Designing a minibinder against Aeropyrum thioredoxin

A glutamine on a surface helix marked this site on thioredoxin from Aeropyrum, offering hydrogen bonds through both its side chain and its backbone. The binder was an 87-residue miniprotein. All structures were predicted, and every verdict on binding was computed from them, not measured.

Target sequence: MSLSYVKEGLAVLEDGRLIYITPEEFRQLLQGDAILAVYSKTCPHCHRDWPQLIQASKEVDVPIVMFIWGSLIGERELSAARLEMNKAGVEGTPTLVFYKEGRIVDKLVGATPWSLKVEKAREIYGGEGHHHHHH

Starting binder: GPGERRTFRARAFLTPAQFERLKRLAARELSGTTFEIEVRSKAGETQLARAEVRRDGDDYEATFIIENADHALFIALLRYAARVQAD

Backbone model:
Amino acid sequence: MSLSYVKEGLAVLEDGRLIYITPEEFRQLLQGDAILAVYSKTCPHCHRDWPQLIQASKEVDVPIVMFIWGSLIGERELSAARLEMNKAGVEGTPTLVFYKEGRIVDKLVGATPWSLKVEKAREIYGGEGHHHHHH
Amino acid sequence: GPGERRTFRARAFLTPAQFERLKRLAARELSGTTFEIEVRSKAGETQLARAEVRRDGDDYEATFIIENADHALFIALLRYAARVQAD
């Protein structure tokens, strides 16, 4: 479904489906391993990127936690998301913010292919960080 | 691995019809306002959780609580709540 028809708010994106959540649920998800995805309904880059995010959601093993921003956003949802955006230094959309054990560890700014989103997630969450190439 | 285990809560506002659906879906009615539910993660792990329901005017508010859960089970709880609210 096009971003044009998607409801504004906070949601978890699982396997291409949105489950809308409260600010409290949003905060609970970001206390662990999760990707915060900041998208705006008025942003052309977000509209172009939307299919890539949907495809990535089918490949990543951590939750994608959405803030979908627009003119009808509720104050409580906006307040919860802005706190996280300020912590991460989010200045534009679309942006992915990578949380590991509740700590912000990286960002991916701008519209990007789904494969890059997945590659970044696998780098952060997939692994044994101490394995070096030593063949 | 499932990651760090915590207590998670989800909330759903229910019409009377949706409350009846919760009653049909619940694994067990513990009282008129408290229900035991079973959730299943995408990876197949199952766990019991609880729904506590209170009146909210002509409608109801359900609080779903799952203890000792990871994110996968929390998303399963959120999916359960969404199923109860489905039209």

That glutamine was the target's Q28. In the starting model, the binder's first strand ran past it: R6 and R9 hydrogen-bonded to it, F8 packed against it, and the backbone of R11 bonded to target E25. The binder's second helix laid H71, F74, I75 and L78 across a largely nonpolar patch that included target V12, I21, L29 and P63, while binder R79 formed a salt bridge with target E14. Each trial changed the incumbent, the best design up to that point, and was judged against it.

Trial 1. Engineered into the starting binder, R9D was predicted to loosen binding greatly. R9, in the first strand, had made a backbone hydrogen bond to target Q28, whereas the variant could not be placed on the target with confidence. Aspartate has the same backbone groups, so the cause may have been its poor fit to strands, or a negative charge near an acidic target helix. The starting design remained the incumbent.

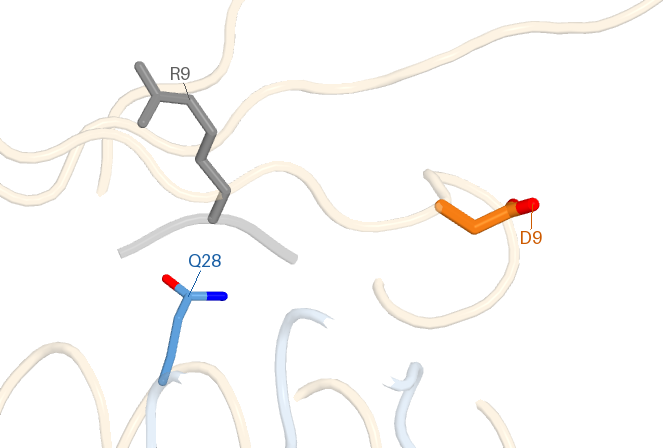
R9D beside target Q28, with the variant laid onto the earlier pose, the old side chain in gray, the new one in orange and the target in blue. Each close-up shows one of several predicted models, with close polar atoms joined by dashes; only those that persist from model to model count as bonds in the text.

Trial 2. For predicted binding, R6Q+A10H was neutral. In the first strand, Q6 only grazed target Q28, giving up the arginine's hydrogen bonds to Q28 and Q31. H10 bonded to and packed against target E25, which alanine had scarcely reached. The binder shifted, losing the backbone bonds from its R9 and R11 while its I75 gained contact with target L29. Gains and losses may have cancelled, and neither change was kept.

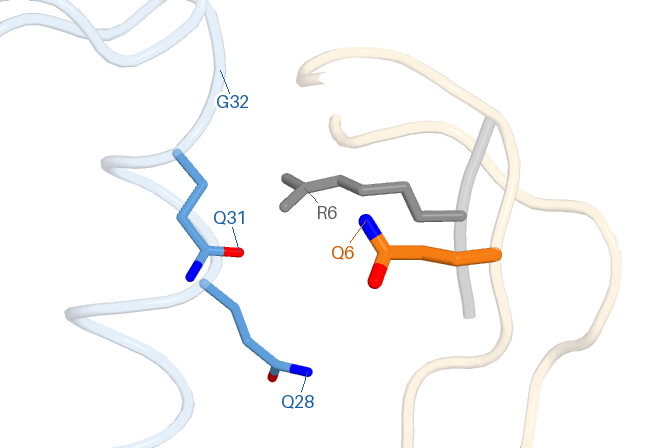
R6Q with target Q28, Q31 and G32.

Trial 3. Predicted binding by the R9Y variant surpassed that of the incumbent. Tyrosine made the same backbone hydrogen bond to target Q28 as arginine had, so the contacts did not explain the gain. Tyrosine favors strands, unlike aspartate, and may have steadied the backbone that presented this bond. R9Y was carried forward.

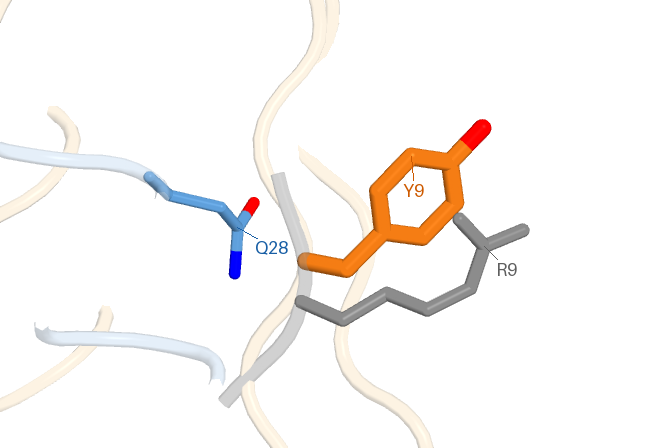
R9Y next to target Q28.

Trial 4. The H71Y variant was expected to bind about as well as the incumbent. Histidine, on the second helix, had hydrogen-bonded to the backbone of target L29 and D33. Tyrosine bonded instead to that of Q28, L29 and G32, kept the packing on L29 and G32, and also lay against P63. The exposed backbone here seemed to accept either polar ring, and the change was set aside.

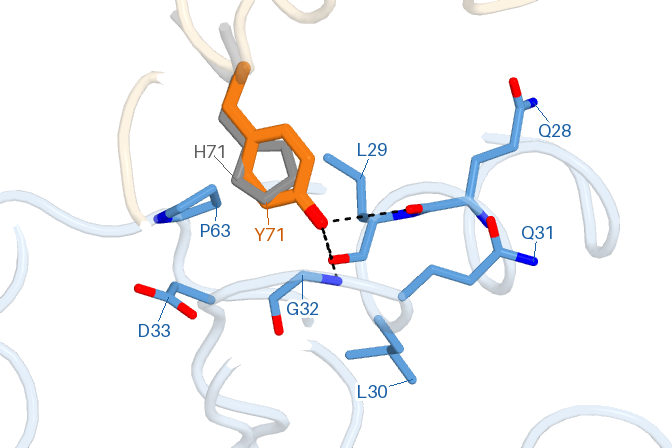
H71Y with the target stretch from Q28 to D33, and P63.

Trial 5. In the R6K variant, modelled recognition of the target was about equal to the incumbent's. Arginine had bonded to the backbone of target Q28 and packed on Q31, whereas lysine hydrogen-bonded to Q31. One long, positive side chain apparently stood in for another, and R6 stayed.

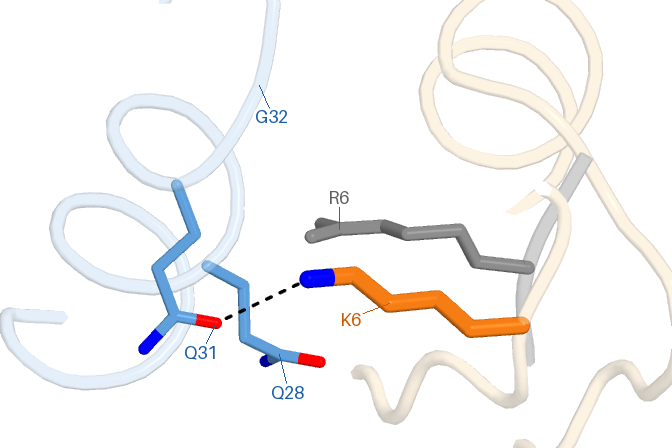
R6K near target Q28, Q31 and G32.

Trial 6. Introduced into the incumbent, R79Q tightened predicted binding. This second-helix position lost its salt bridge to target E14 and kept its packing on I19. An exposed salt bridge can be worth little, since both charges must shed water to form it, but the contacts did not show why glutamine came out ahead. R79Q joined R9Y in the incumbent.

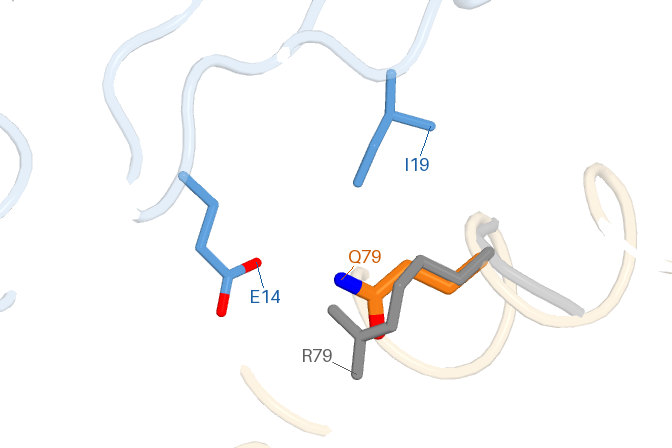
R79Q with target E14 and I19.

Trial 7. Q79M was computed to be strongly detrimental to binding. Methionine packed on target I19 just as glutamine had, and binder I75 even gained contact with target P63, so the contacts gave no reason for the loss. Arginine and glutamine both end in polar groups, and a nonpolar tip may have been poorly suited to the neighborhood of the target's charged E14. Q79 was retained.

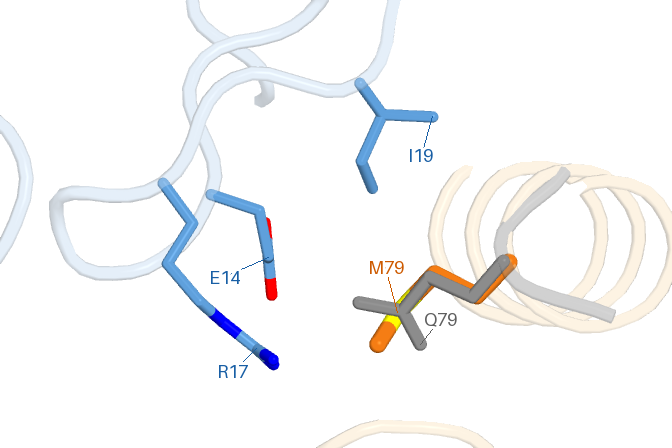
Q79M among target E14, R17 and I19.

Trial 8. Binding by the P2H+H71T variant was predicted to exceed that of the incumbent. Position 2, in the binder's opening loop, only brushed the target before and after. On the helix, threonine gave up histidine's bond to the backbone of target D33 and its packing on L29, G32 and D33, keeping only P63, which binder I75 now also reached. A smaller side chain may have let the helix settle better, but the changes were not tested separately, so neither could take the credit. Both were carried forward.

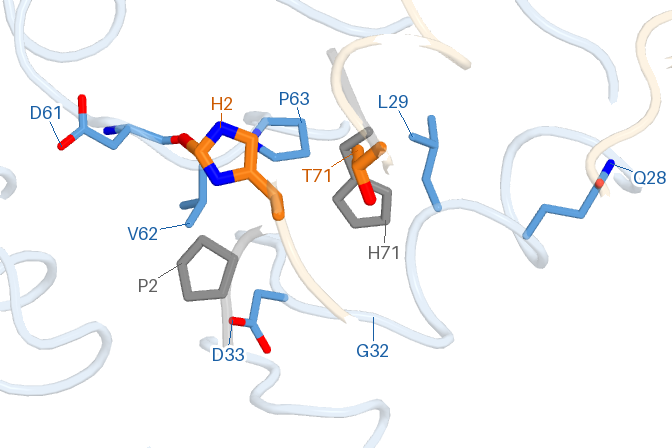
P2H+H71T with target residues including L29, D33, D61, V62 and P63.

Trial 9. The Q79R variant was likely to bind about as well as the incumbent. Arginine restored the salt bridge to target E14 and still packed on I19, while binder I75 lost contact with E14. The advantage of glutamine in trial 6 therefore did not recur in this background, yet the salt bridge brought no net gain either. Q79 stayed.

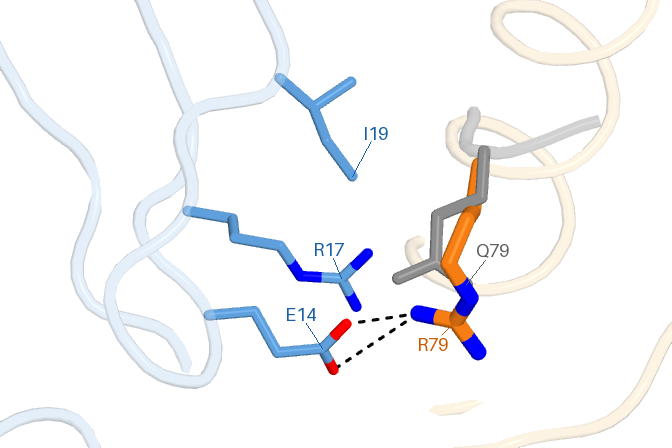
Q79R with target E14, R17 and I19.

Trial 10. In the Y9N variant, predicted recognition of the target was poorer than in the incumbent. The backbone hydrogen bond to target Q28 survived, so once again the contacts were no guide. Asparagine, like aspartate, is a poor strand former, and a preference for strand-forming residues would fit every side chain tried here. Y9 was kept.

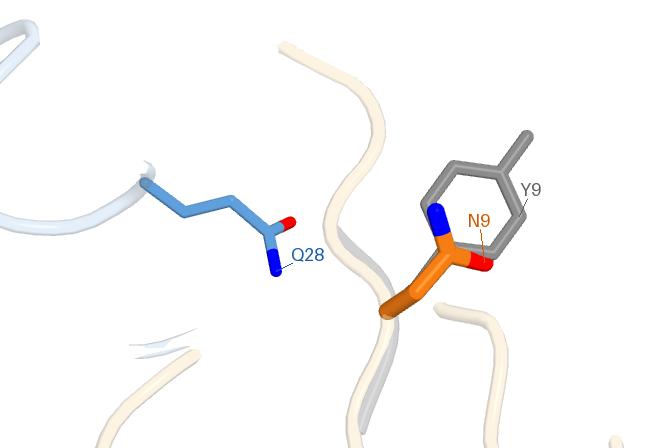
Y9N beside target Q28.

Trial 11. Built into the incumbent, L78G sharply weakened predicted binding. Leucine had reached from the second helix to pack on target I21 and E25, and with glycine the modelling found no reliable arrangement of the complex. Removing the side chain probably left a hole in the middle of the interface, and glycine's flexibility may also have destabilized the helix. The change was dropped.

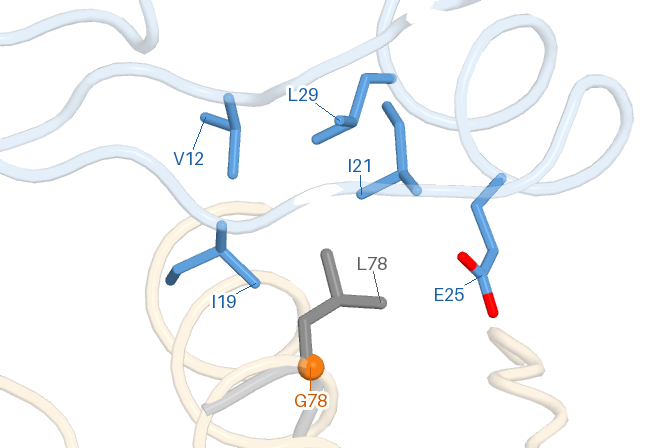
L78G, laid onto the earlier pose, with target V12, I19, I21, E25 and L29.

Trial 12. For modelled binding, F8V+F74Y was highly detrimental. In the strand, valine hardly reached target Q28, against which phenylalanine had packed. In the helix, tyrosine added a hydrogen bond to Q28 and stayed on Q28 and L29, but lost E25. Binder R6 also came off target Q31. The smaller strand residue, a hydroxyl in a nonpolar pocket, or both could have been responsible. Both phenylalanines were retained.

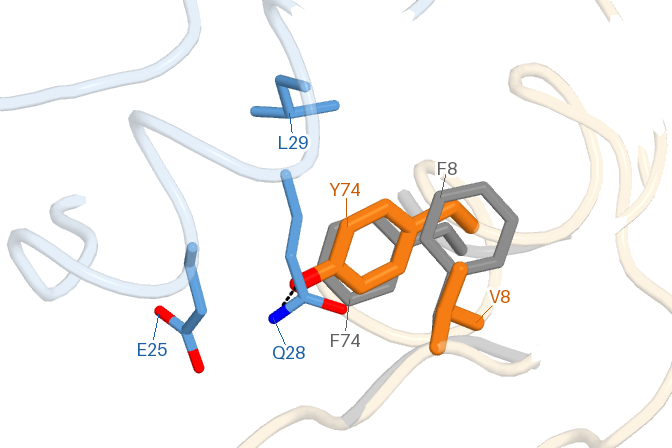
F8V+F74Y around target E25, Q28 and L29.

Trial 13. Predicted binding by the F74P variant trailed far behind that of the incumbent. The phenylalanine ring had covered target E25, Q28 and L29, whereas proline touched only L29. Binder R6 lost its bond to target Q28 and binder Q79 left target I19, and new contacts from the binder's G1, F8 and Y9 did not compensate. Proline lacks the backbone NH that a helix uses, so distortion may have compounded the lost packing. F74 stayed.

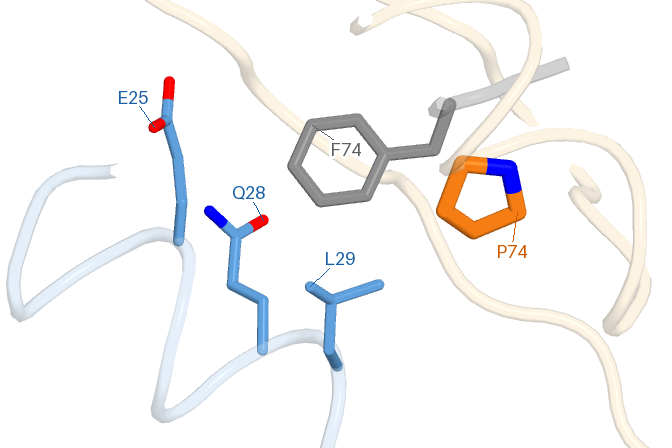
F74P facing target E25, Q28 and L29.

Trial 14. The Q85L variant was predicted to bind far more avidly than the incumbent. Glutamine, near the end of the second helix, had made no lasting contact, but leucine packed on target R17, whose long aliphatic stem can partner a nonpolar side chain. The binder also shifted. Its R6 lost the hold on the target's Q28 backbone and Q31, its F8 gained packing on target E25, and the backbone bond from its Y9 moved from Q28 to E25. Binder R11 now bonded backbone to backbone with target Y20, in the manner of paired strands. The gain plausibly came from this new seating as well as from the leucine's own contact. Q85L was carried forward.

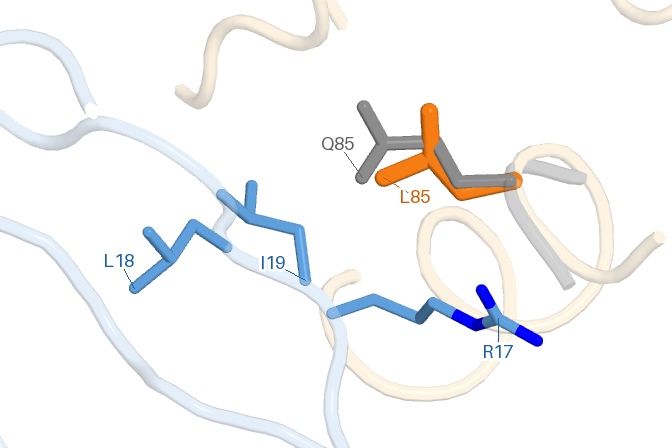
Q85L with target R17, L18 and I19, the old binder laid onto the new pose.

Trial 15. In the A82L+L85N variant, computed recognition of the target was much poorer than in the incumbent. A82 and L85, a helical turn apart, had both rested on target R17, with A82 also on E14. The binder now took a different pose, in which L82 packed on target I19 and N85 made no stable contact. Crowding at position 82 or the loss of nonpolar packing at 85 could have dislodged it, and this trial could not tell them apart. Neither change was kept.

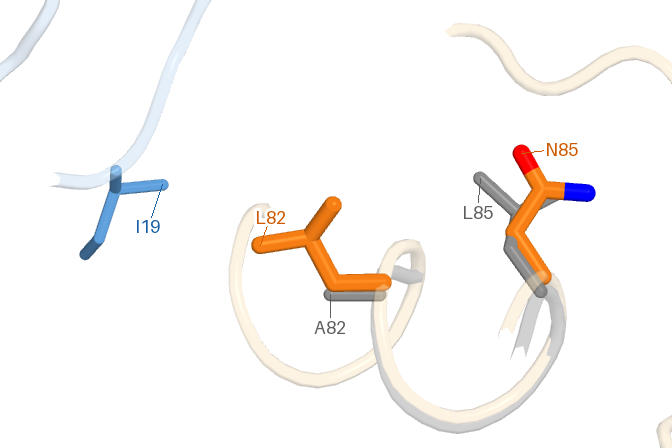
A82L+L85N with target I19, the old binder laid onto the new pose.

Trial 16. Engineered into the incumbent that now carried L85, Q79R preserved predicted binding. In the shifted pose glutamine packed on target E14, and arginine did the same while adding a salt bridge to it. As in trial 9, pairing the charges bought no clear advantage, and Q79 remained.

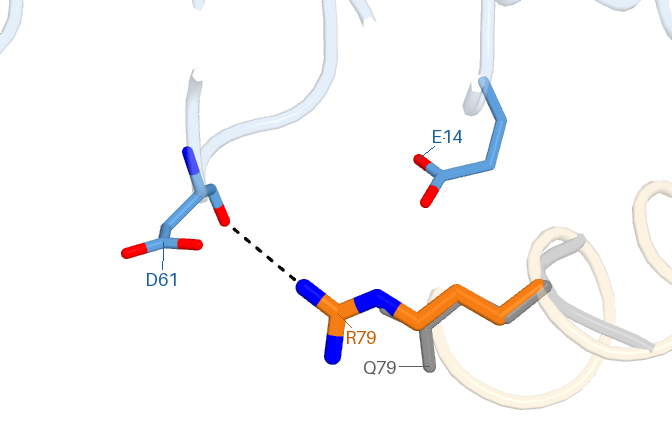
Q79R near target E14 and D61.

Trial 17. T71R+Q79R was modelled as neutral for binding. R71 exchanged threonine's hydrogen bond to target Q28 for bonds to the backbone of L29 and D33, and packed on L29 and G32. R79 formed the salt bridge with target E14 and reached the backbone of D61. Since Q79R alone had been neutral, T71R seemed to add little, perhaps because these polar groups were already well served by water. The incumbent was unchanged.

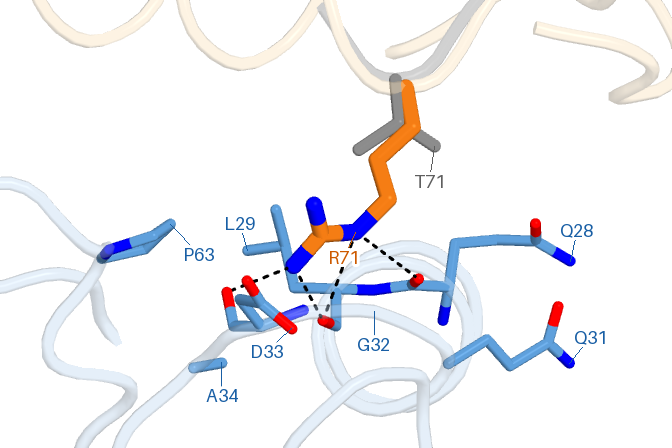
T71R with target residues including Q28, L29, G32, D33 and P63.

Trial 18. Predicted binding by the A82L variant fell far short of the incumbent's. Leucine kept alanine's contacts with target E14 and R17 and added I19. Along the same helix, however, I75 came off target P63, L78 came off V12, and Q79 traded packing on E14 for a hydrogen bond. The larger side chain probably propped the helix away from the surface. A82L alone was thus enough for a large loss, which left the role of L85N in trial 15 unresolved. A82 was retained.

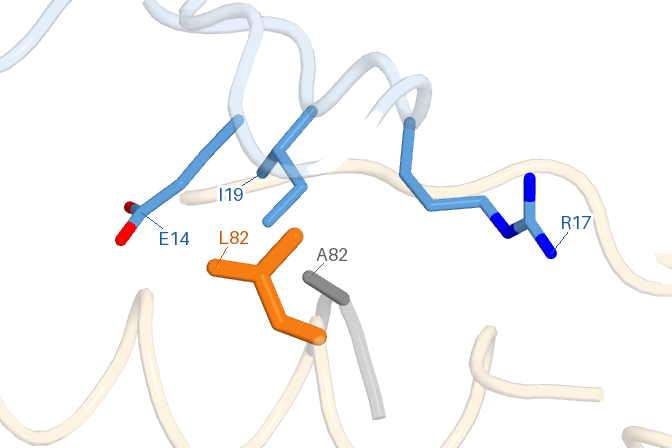
A82L against target E14, R17 and I19.

The best design overall came from trial 14 and carried P2H+R9Y+H71T+R79Q+Q85L. It was predicted to bind far better than the starting design, with a confidently modelled interface.

Final binder: GHGERRTFYARAFLTPAQFERLKRLAARELSGTTFEIEVRSKAGETQLARAEVRRDGDDYEATFIIENADTALFIALLQYAARVLAD

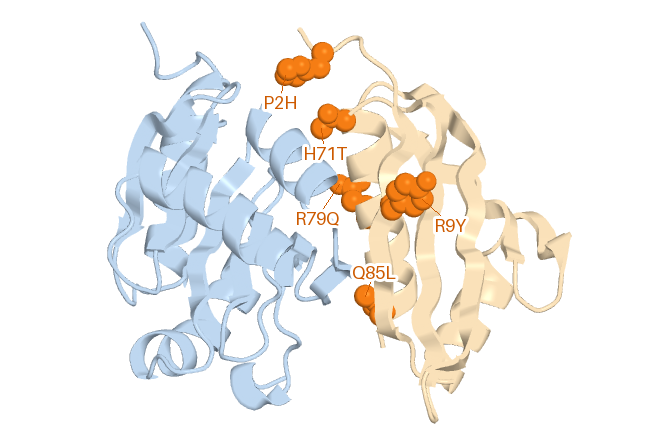
The whole final complex, with the target in pale blue, the binder in pale orange and the side chains that differ from the start as orange spheres.

For this target, the predictions favored a binder that set a strand along target Y20, E25 and Q28, and a closely fitting helix over the neighboring nonpolar patch. In the strand, Y9 and R11 supplied backbone hydrogen bonds, and position 9 did best with tyrosine, worse with asparagine and very poorly with aspartate. Binder F8 packed on target E25 and Q28, though it was never changed alone. Binder F13 lay on target K7 and Y20, and binder D87 paired with target R17, but neither was tested.

On the helix, the predictions favored bulky nonpolar side chains at binder positions 74 and 78, where phenylalanine covered target E25 and L29 and leucine covered V12 and I19. They favored a small alanine at 82, where the helix passed over target E14 and R17, and a leucine at 85 to lie along R17. Position 79 did best with a polar side chain, glutamine or arginine, while positions 6 and 71 tolerated several polar ones. The models argued against proline at 74, glycine at 78, methionine at 79 and the added bulk of leucine at 82. Extra hydrogen bonds and salt bridges at the rim did not in themselves improve predicted binding.